# Tuning a minibinder against an ASCH domain protein

The target is an ASCH domain-containing protein from the Terrabacteria group of bacteria.

Target sequence: MGQKKVQPKGVKCLSFQQPYATMIATGIKTVECRSRKIKTPIKDLVVCASKTAKIFPKMDGLVYGYAIGMVDVVDCVPFTRKHLKAAMMSYMPEGDSNAWILENPRLIVPRPVKATASFFYTDFTPEVIGPGFEAYAQHMLPLAYDSGTPEFTAVMMDCLFNDPAEFWEILDL

Its site combines helices and loops, with hydrophobic patches and several acidic side chains. The binder has 67 residues and meets it with two helices.

Starting binder: SERIEMLEEAIERGKEVLEEIKEDYRESGDKSRKARRKYLRKVYAIKDFIMIVEFLLRIAKIREALQ

A model of the two together, with the target as the first chain:
Amino acid sequence: MGQKKVQPKGVKCLSFQQPYATMIATGIKTVECRSRKIKTPIKDLVVCASKTAKIFPKMDGLVYGYAIGMVDVVDCVPFTRKHLKAAMMSYMPEGDSNAWILENPRLIVPRPVKATASFFYTDFTPEVIGPGFEAYAQHMLPLAYDSGTPEFTAVMMDCLFNDPAEFWEILDL
Amino acid sequence: SERIEMLEEAIERGKEVLEEIKEDYRESGDKSRKARRKYLRKVYAIKDFIMIVEFLLRIAKIREALQ
């Protein structure tokens, strides 16, 4: 069922944890794993990078707290092992989960957002930027987290060399 | 650069740890379902780490190429 053009409540948005928000917006991650079942299609879903870094420490080169891309959610099916690679996951989720099938990823000029835990709406008009690394460098890197060293990598490397048990705990093992 | 070198080193260390985990399990006398599940979770966690760092390396190389 196609979505009717509606006078705007605004643009429909959803927050994703990094690095997955950028992976979705760049087309590297084409399946999103969520416990929530949704009605598809959702056209022109704005991909927002969460301001908080709950899964991993913040990563240099990634933008947090901005809308950064758009994608279409074209299907919602039960998540199975065949979806793991496309979801950029190595391990099956522990509960019943759904695979949201994503298509037409594109980056947008980043816009700050006040995200919620669910779908939300904003008033801005997304401006798609060109593909490729020059567009990313021009628009994203000036806003990107930059610790001066790759903090996530440094923490995880220290754990790998000096405390492997902590490494597994950070990755929820 | 120092950033790129750190990311590359992390990938290599992750690969070394992955092989250590595989060898430890191969030599283990405990092949129970519980032991296998614990082993596989470690394998997949380190693979996820490597994948994420490889992604960050691509971004770091983009940054350096345009400076």

All structures and binding changes here are computed by a predictive model, not measured. Each candidate is made from the best design so far, the incumbent, and compared with it. Mutated residues belong to the binder, and the partners they touch belong to the target.

## R13->K and R41->L

In helix 1, R13 lies against M157, L160 and F161 and hydrogen-bonds to the L160 backbone. In helix 2, R41 touches L173. Is a candidate with R13->K and R41->L predicted to bind worse than the incumbent?

No, they are comparable, and the incumbent stays. K13 keeps M157 and F161 but loses L160, while L41 finds no steady partner. The lost contacts seem dispensable.

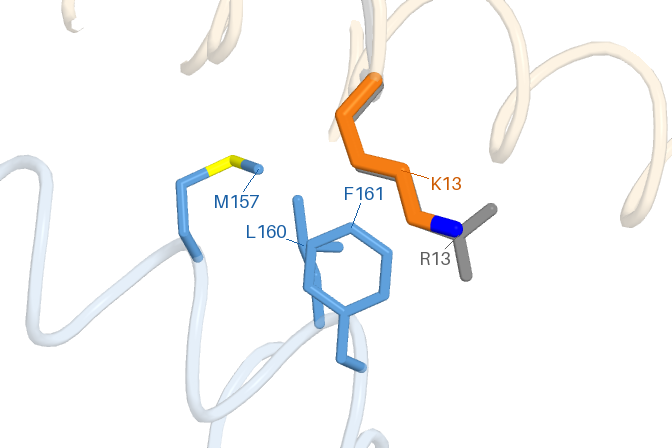
R13->K beside target M157, L160 and F161, with the old side chain gray, the new one orange and target residues blue. Here and below, any dashes link polar atoms that lie close in one sampled model; the discussion ignores those that don't recur across predictions.

## Y44->I

Y44, in helix 2, rests on S90 and Y91. Does Y44->I tighten or loosen the modelled complex?

It loosens it greatly. I44 retains only Y91, and binder D48 loses its hydrogen bond to the S90 backbone. A short, branched side chain may cover this loop less well than a ring.

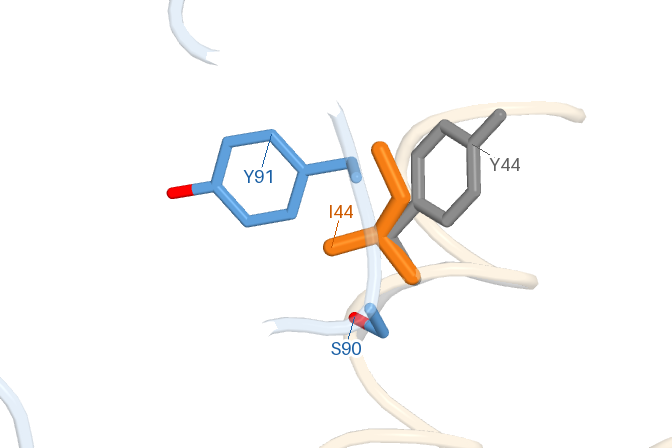
Y44->I near target S90 and Y91, with the old binder laid onto the new pose.

## R63->I

R63, late in helix 2, touches L141 and forms a salt bridge with D146. After R63->I, does predicted binding go down?

Yes, steeply. I63 still meets L141 but has no charge to offer D146, so the missing salt bridge is the likely cost.

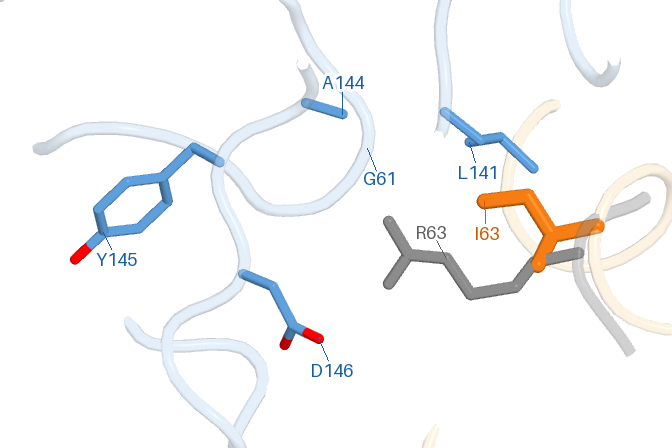
R63->I with target L141, Y145 and D146.

## L7->I

L7, in helix 1, contacts P150 and T153. Is L7->I expected to disrupt association with the target?

No, it promotes association in the model, and this candidate becomes the incumbent. I7 touches only P150, but binder F49 gains M157 and binder V53 gains F152. Binder R3 trades its D60 salt bridge for a hydrogen bond to the G148 backbone. Moving the side chain's branch point may let the helices settle differently.

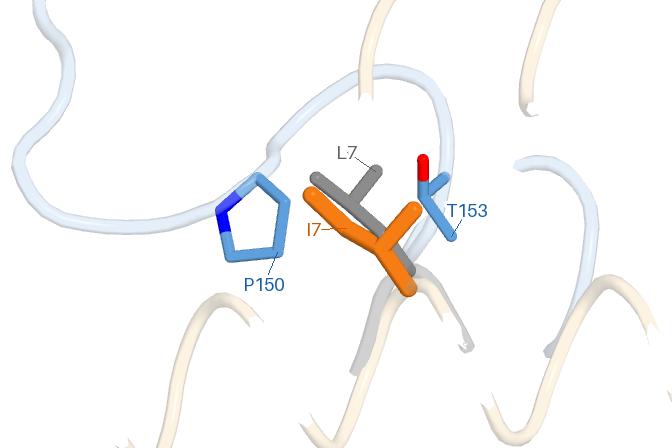
L7->I beside target P150 and T153.

## F55->L

F55, in helix 2, sits among P19, T22, M23 and I28. Is the F55->L candidate a worse binder in the prediction?

Yes, much worse. L55 keeps M23 and picks up F133 but leaves the other partners. Leucine is probably too small to fill the space the ring occupies.

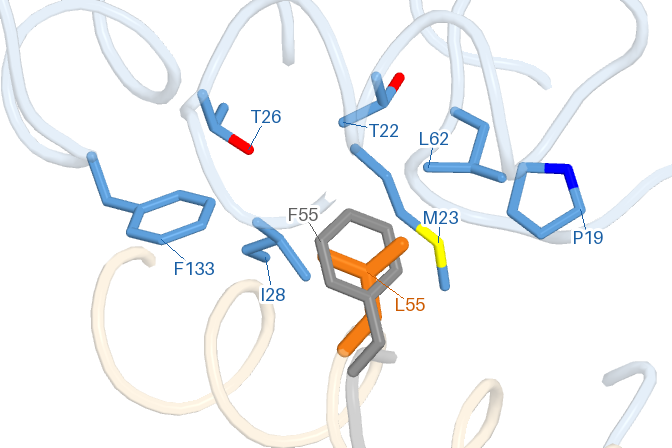
F55->L among target P19, T22, M23, I28 and F133.

## R3->Q

Near the start of helix 1, R3 forms a salt bridge with D146, hydrogen-bonds to the G148 backbone and touches P150. In the model, does R3->Q strengthen or weaken the complex?

It weakens it sharply. Q3 retains only P150. Shorter and neutral, glutamine seems unable to replace arginine in this acidic neighborhood.

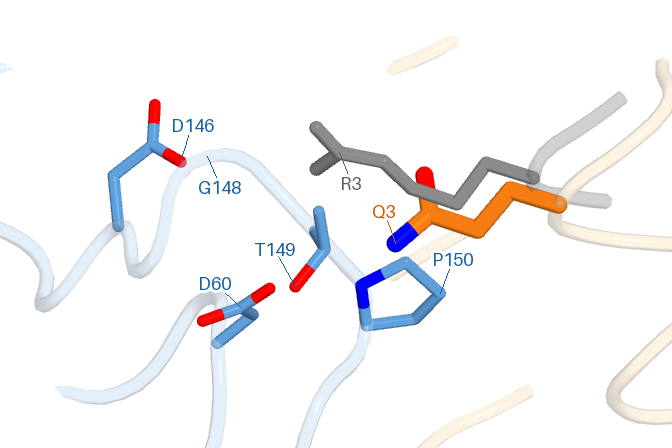
R3->Q near target D146, G148 and P150.

## R3->K and M6->R

R3 holds D146, G148 and P150, and M6, a turn along the helix, also touches P150. With R3->K and M6->R, does computed binding fall?

Yes, a long way. K3 merely grazes E151, while R6 forms a salt bridge with D158. Keeping a positive charge at position 3 does not preserve arginine's contacts here, though this pair alone cannot divide the blame.

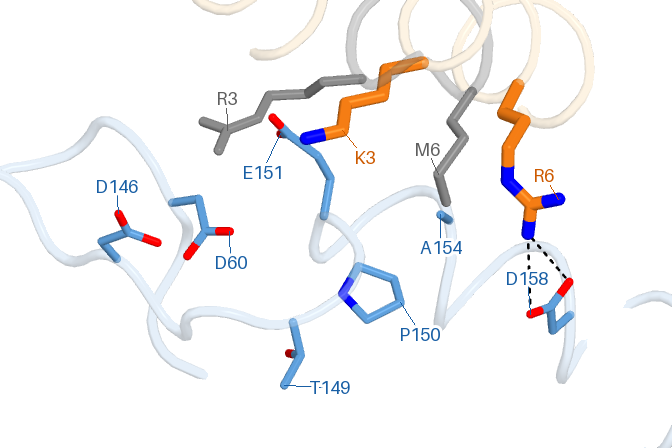
R3->K and M6->R with target D146, P150, E151 and D158.

## F49->V and F55->L

In helix 2, F49 contacts M156, M157 and F167, while F55 meets P19, T22, M23 and I28. Do F49->V and F55->L disrupt the predicted association?

Yes, severely. V49 exchanges M157 for L171, and L55 again touches just M23 and F133. Since F55->L is very costly alone, the effect of valine remains unclear.

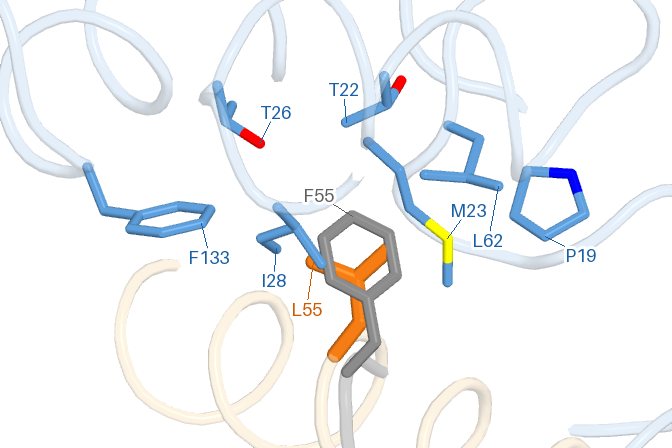
F55->L with target P19, T22, M23, I28 and F133.

## Y44->F and F55->Y

Y44 lies on S90 and Y91, and F55 on the patch around M23. Y44->F removes a hydroxyl, and F55->Y adds one. Should this candidate bind less well, according to the model?

Yes, far less well. It cannot be placed on the target with confidence, so its contacts offer no explanation, and either mutation could be responsible.

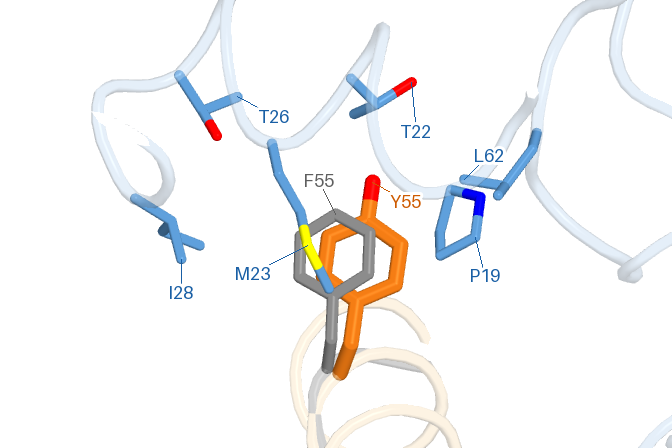
F55->Y laid onto the earlier design's pose, near target P19, T22, M23 and I28.

## A45->L

A45, in helix 2, touches W168. Does A45->L make the computed complex tighter or looser?

Neither; it is about unchanged, and the incumbent stays. L45 keeps W168 and adds L171 and D172. There appears to be room here, but extra contacts need not bring a gain.

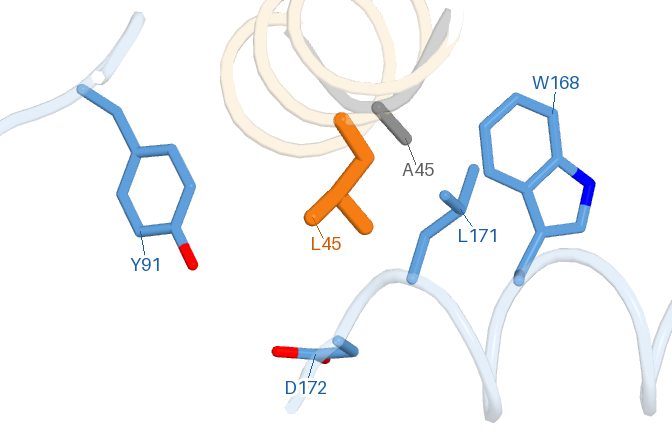
A45->L beside target W168, L171 and D172.

## M6->R

M6 leans on P150. With M6->R alone, does predicted binding drop?

Yes, it drops. R6 has no lasting partner, and binder R3 loses its bond to G148. A charged group probably suits this spot less than a hydrophobic one. The larger loss alongside R3->K suggests that lysine carried its own cost.

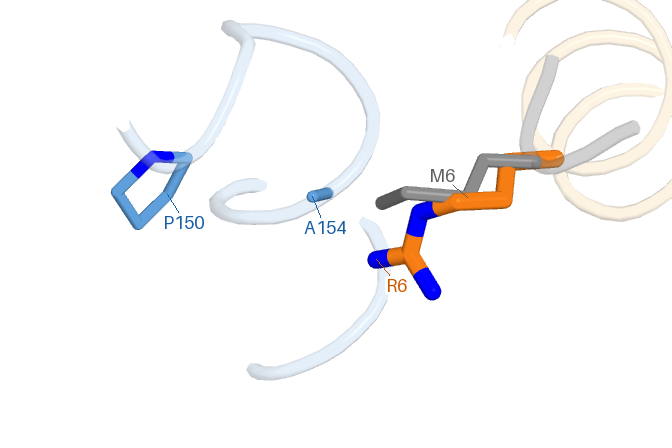
M6->R near target P150 and A154.

## I52->V

I52, midway along helix 2, nestles among the target's P19, F56, M59 and F152. Does I52->V disturb association in the model?

Yes, badly, and no reliable pose emerges. Valine is one carbon smaller and may leave a gap in this hydrophobic pocket, though there are no contacts to confirm that.

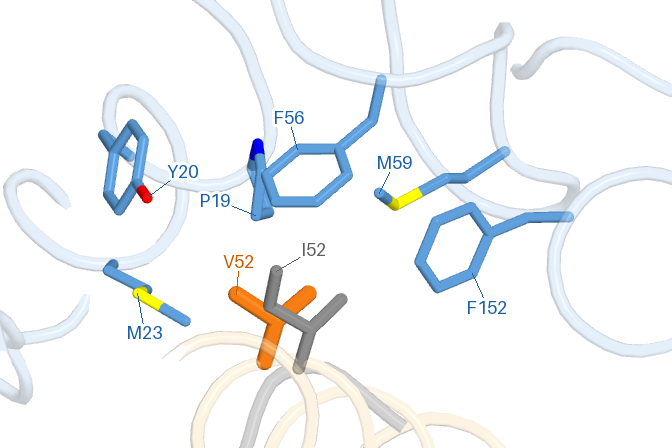
I52->V among target P19, F56, M59 and F152.

## R41->L and R63->Y

In this incumbent, R41 has no steady partner, while R63 touches L141 and pairs with D146. Is the candidate with R41->L and R63->Y predicted to be the weaker binder?

Yes, it is weaker. L41 only brushes L173. Y63 spreads over L141, P142 and Y145, but both binder positions 3 and 63 lose their D146 salt bridges. As with R63->I, lost charge pairing is a plausible cause, though the mutations are not separated.

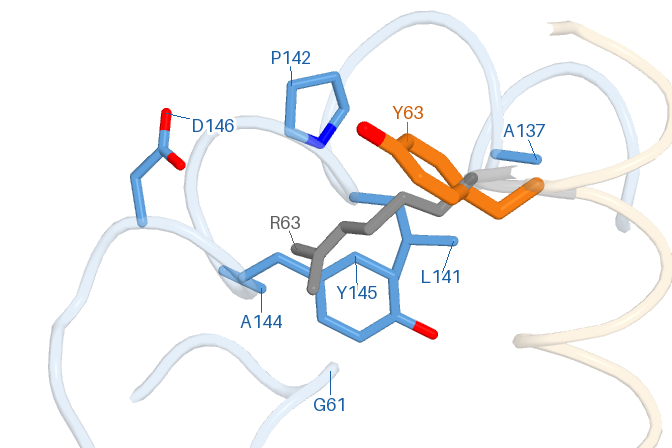
R63->Y with target L141, P142, Y145 and D146.

## L56->K

Binder L56, in helix 2, fits against the target's M59, L62 and F152. Does L56->K tighten or loosen the predicted complex?

It loosens it greatly. K56 abandons those partners, forming a salt bridge with E151 and touching T153, while binder R3 loses D146 and G148. The new charge pair apparently cannot repay the lost hydrophobic packing.

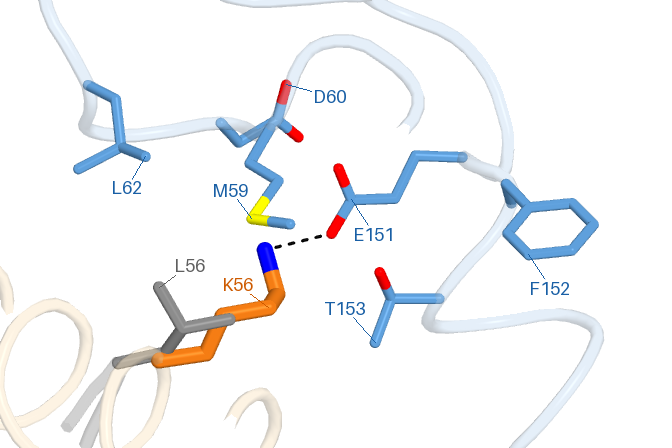
L56->K near target M59, L62, E151, F152 and T153.

## R41->L and I59->V

R41 has no regular contact, and binder I59, in helix 2, touches G61 and Y136. After R41->L and I59->V, does modelled binding decline?

Yes, sharply. L41 skims L173, and V59 keeps G61 but loses Y136. Because R41->L appeared earlier in a neutral pair, the shortened side chain at 59 is the likelier cause, although it is never tested alone.

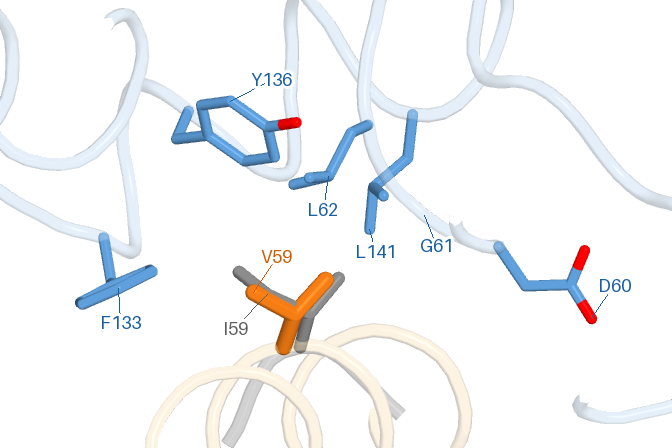
I59->V with target G61, F133 and Y136.

## I52->L

I52 occupies the pocket of target P19, F56, M59 and F152. I52->L keeps its size but moves its branch. Is association expected to suffer?

Yes, heavily, and the model finds no trustworthy placement. Together with the valine result, this suggests that the pocket needs isoleucine's shape as well as its volume.

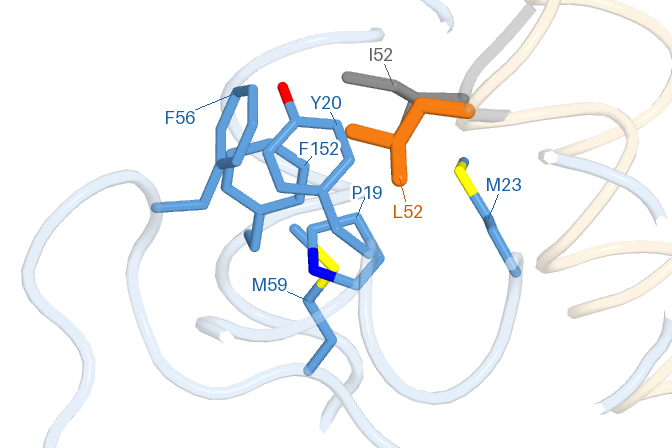
I52->L among target P19, F56, M59 and F152.

## A10->L

A10, in helix 1, touches only M157. Does the A10->L candidate bind worse than the incumbent in the model?

No, it is predicted to bind better and takes over as incumbent. L10 reaches T153 and M156 as well as M157, and binder E9 gains M157 and F161. Leucine probably fills space along this target helix that alanine leaves empty.

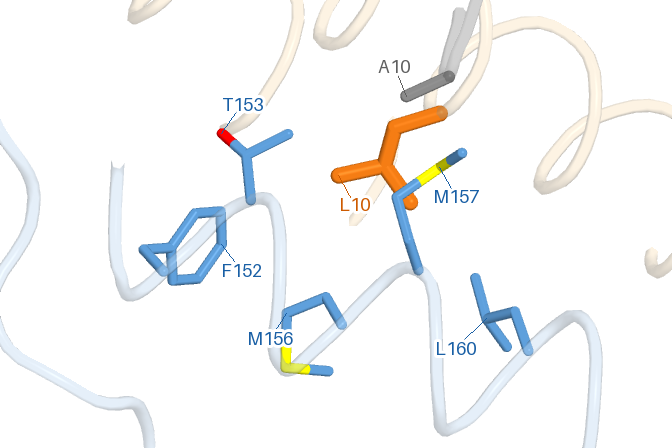
A10->L against target T153, M156 and M157.

## M6->F and G14->A

M6 now rests on T153, while G14, further along helix 1, has no steady partner. Do M6->F and G14->A firm up or loosen the modelled complex?

They firm it up, and both pass into the new incumbent. F6 covers T153, A154 and M157, and binder R3 gains a salt bridge with E151. A14 still has no steady contact. The ring may improve packing and alanine may stabilize the helix, but neither can claim the gain alone.

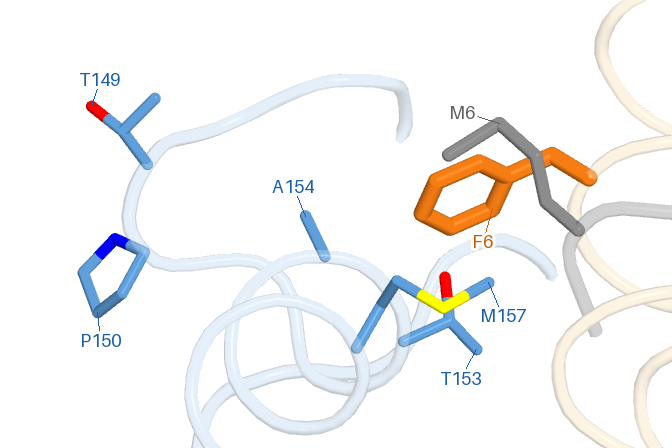
M6->F beside target T153, A154 and M157.

## A45->Q

A45 now touches L173. After A45->Q, does predicted binding go down?

Yes, it falls, and the incumbent stays. Q45 meets W168 and L171 and hydrogen-bonds to D172, but binder K42 loses L173 and binder R3 loses E151. Since leucine was tolerated in an earlier incumbent, polarity may be more of a problem than size.

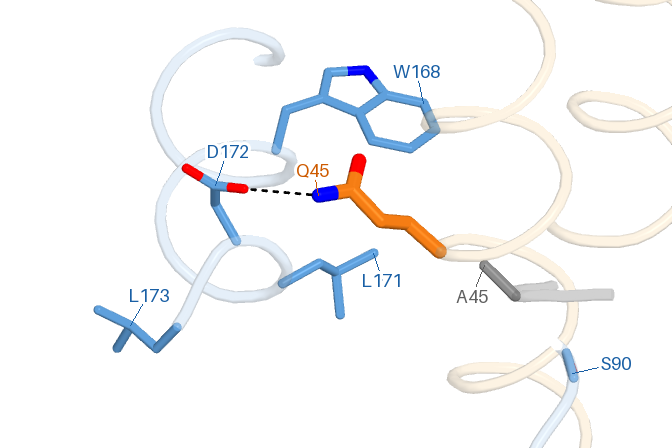
A45->Q near target W168, L171, D172 and L173.

## What this target wants

The best design carries M6->F, L7->I, A10->L and G14->A, all in helix 1. It has a confidently modelled interface and is predicted to bind far better than the start.

Final binder: SERIEFIEELIERAKEVLEEIKEDYRESGDKSRKARRKYLRKVYAIKDFIMIVEFLLRIAKIREALQ

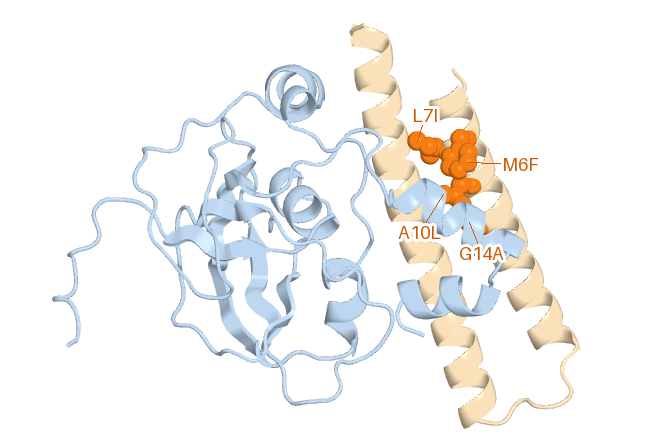
The final complex, with the target pale blue, the binder pale orange and side chains that differ from the start as orange spheres.

The predictions favor preserving the hydrophobic face of binder helix 2: isoleucine at 52 in the P19 and F152 pocket, phenylalanine at 55 by T22 and I28, leucine at 56 against L62, and probably isoleucine at 59 by Y136. Tyrosine at 44 suits the target's S90 loop.

They also favor arginine at binder positions 3 and 63, which in the final model pair with target D60 and E151, and with D146, respectively. Along helix 1, they favor isoleucine at 7, leucine at 10 against T153 and M157, and phenylalanine at 6 together with alanine at 14.

The models argue against shrinking or reshaping the hydrophobic anchors, replacing those arginines, and putting a positive charge at 6 or 56 or glutamine at 45. On this target, a new salt bridge or hydrogen bond is no assurance of better predicted binding when established contacts are lost with it.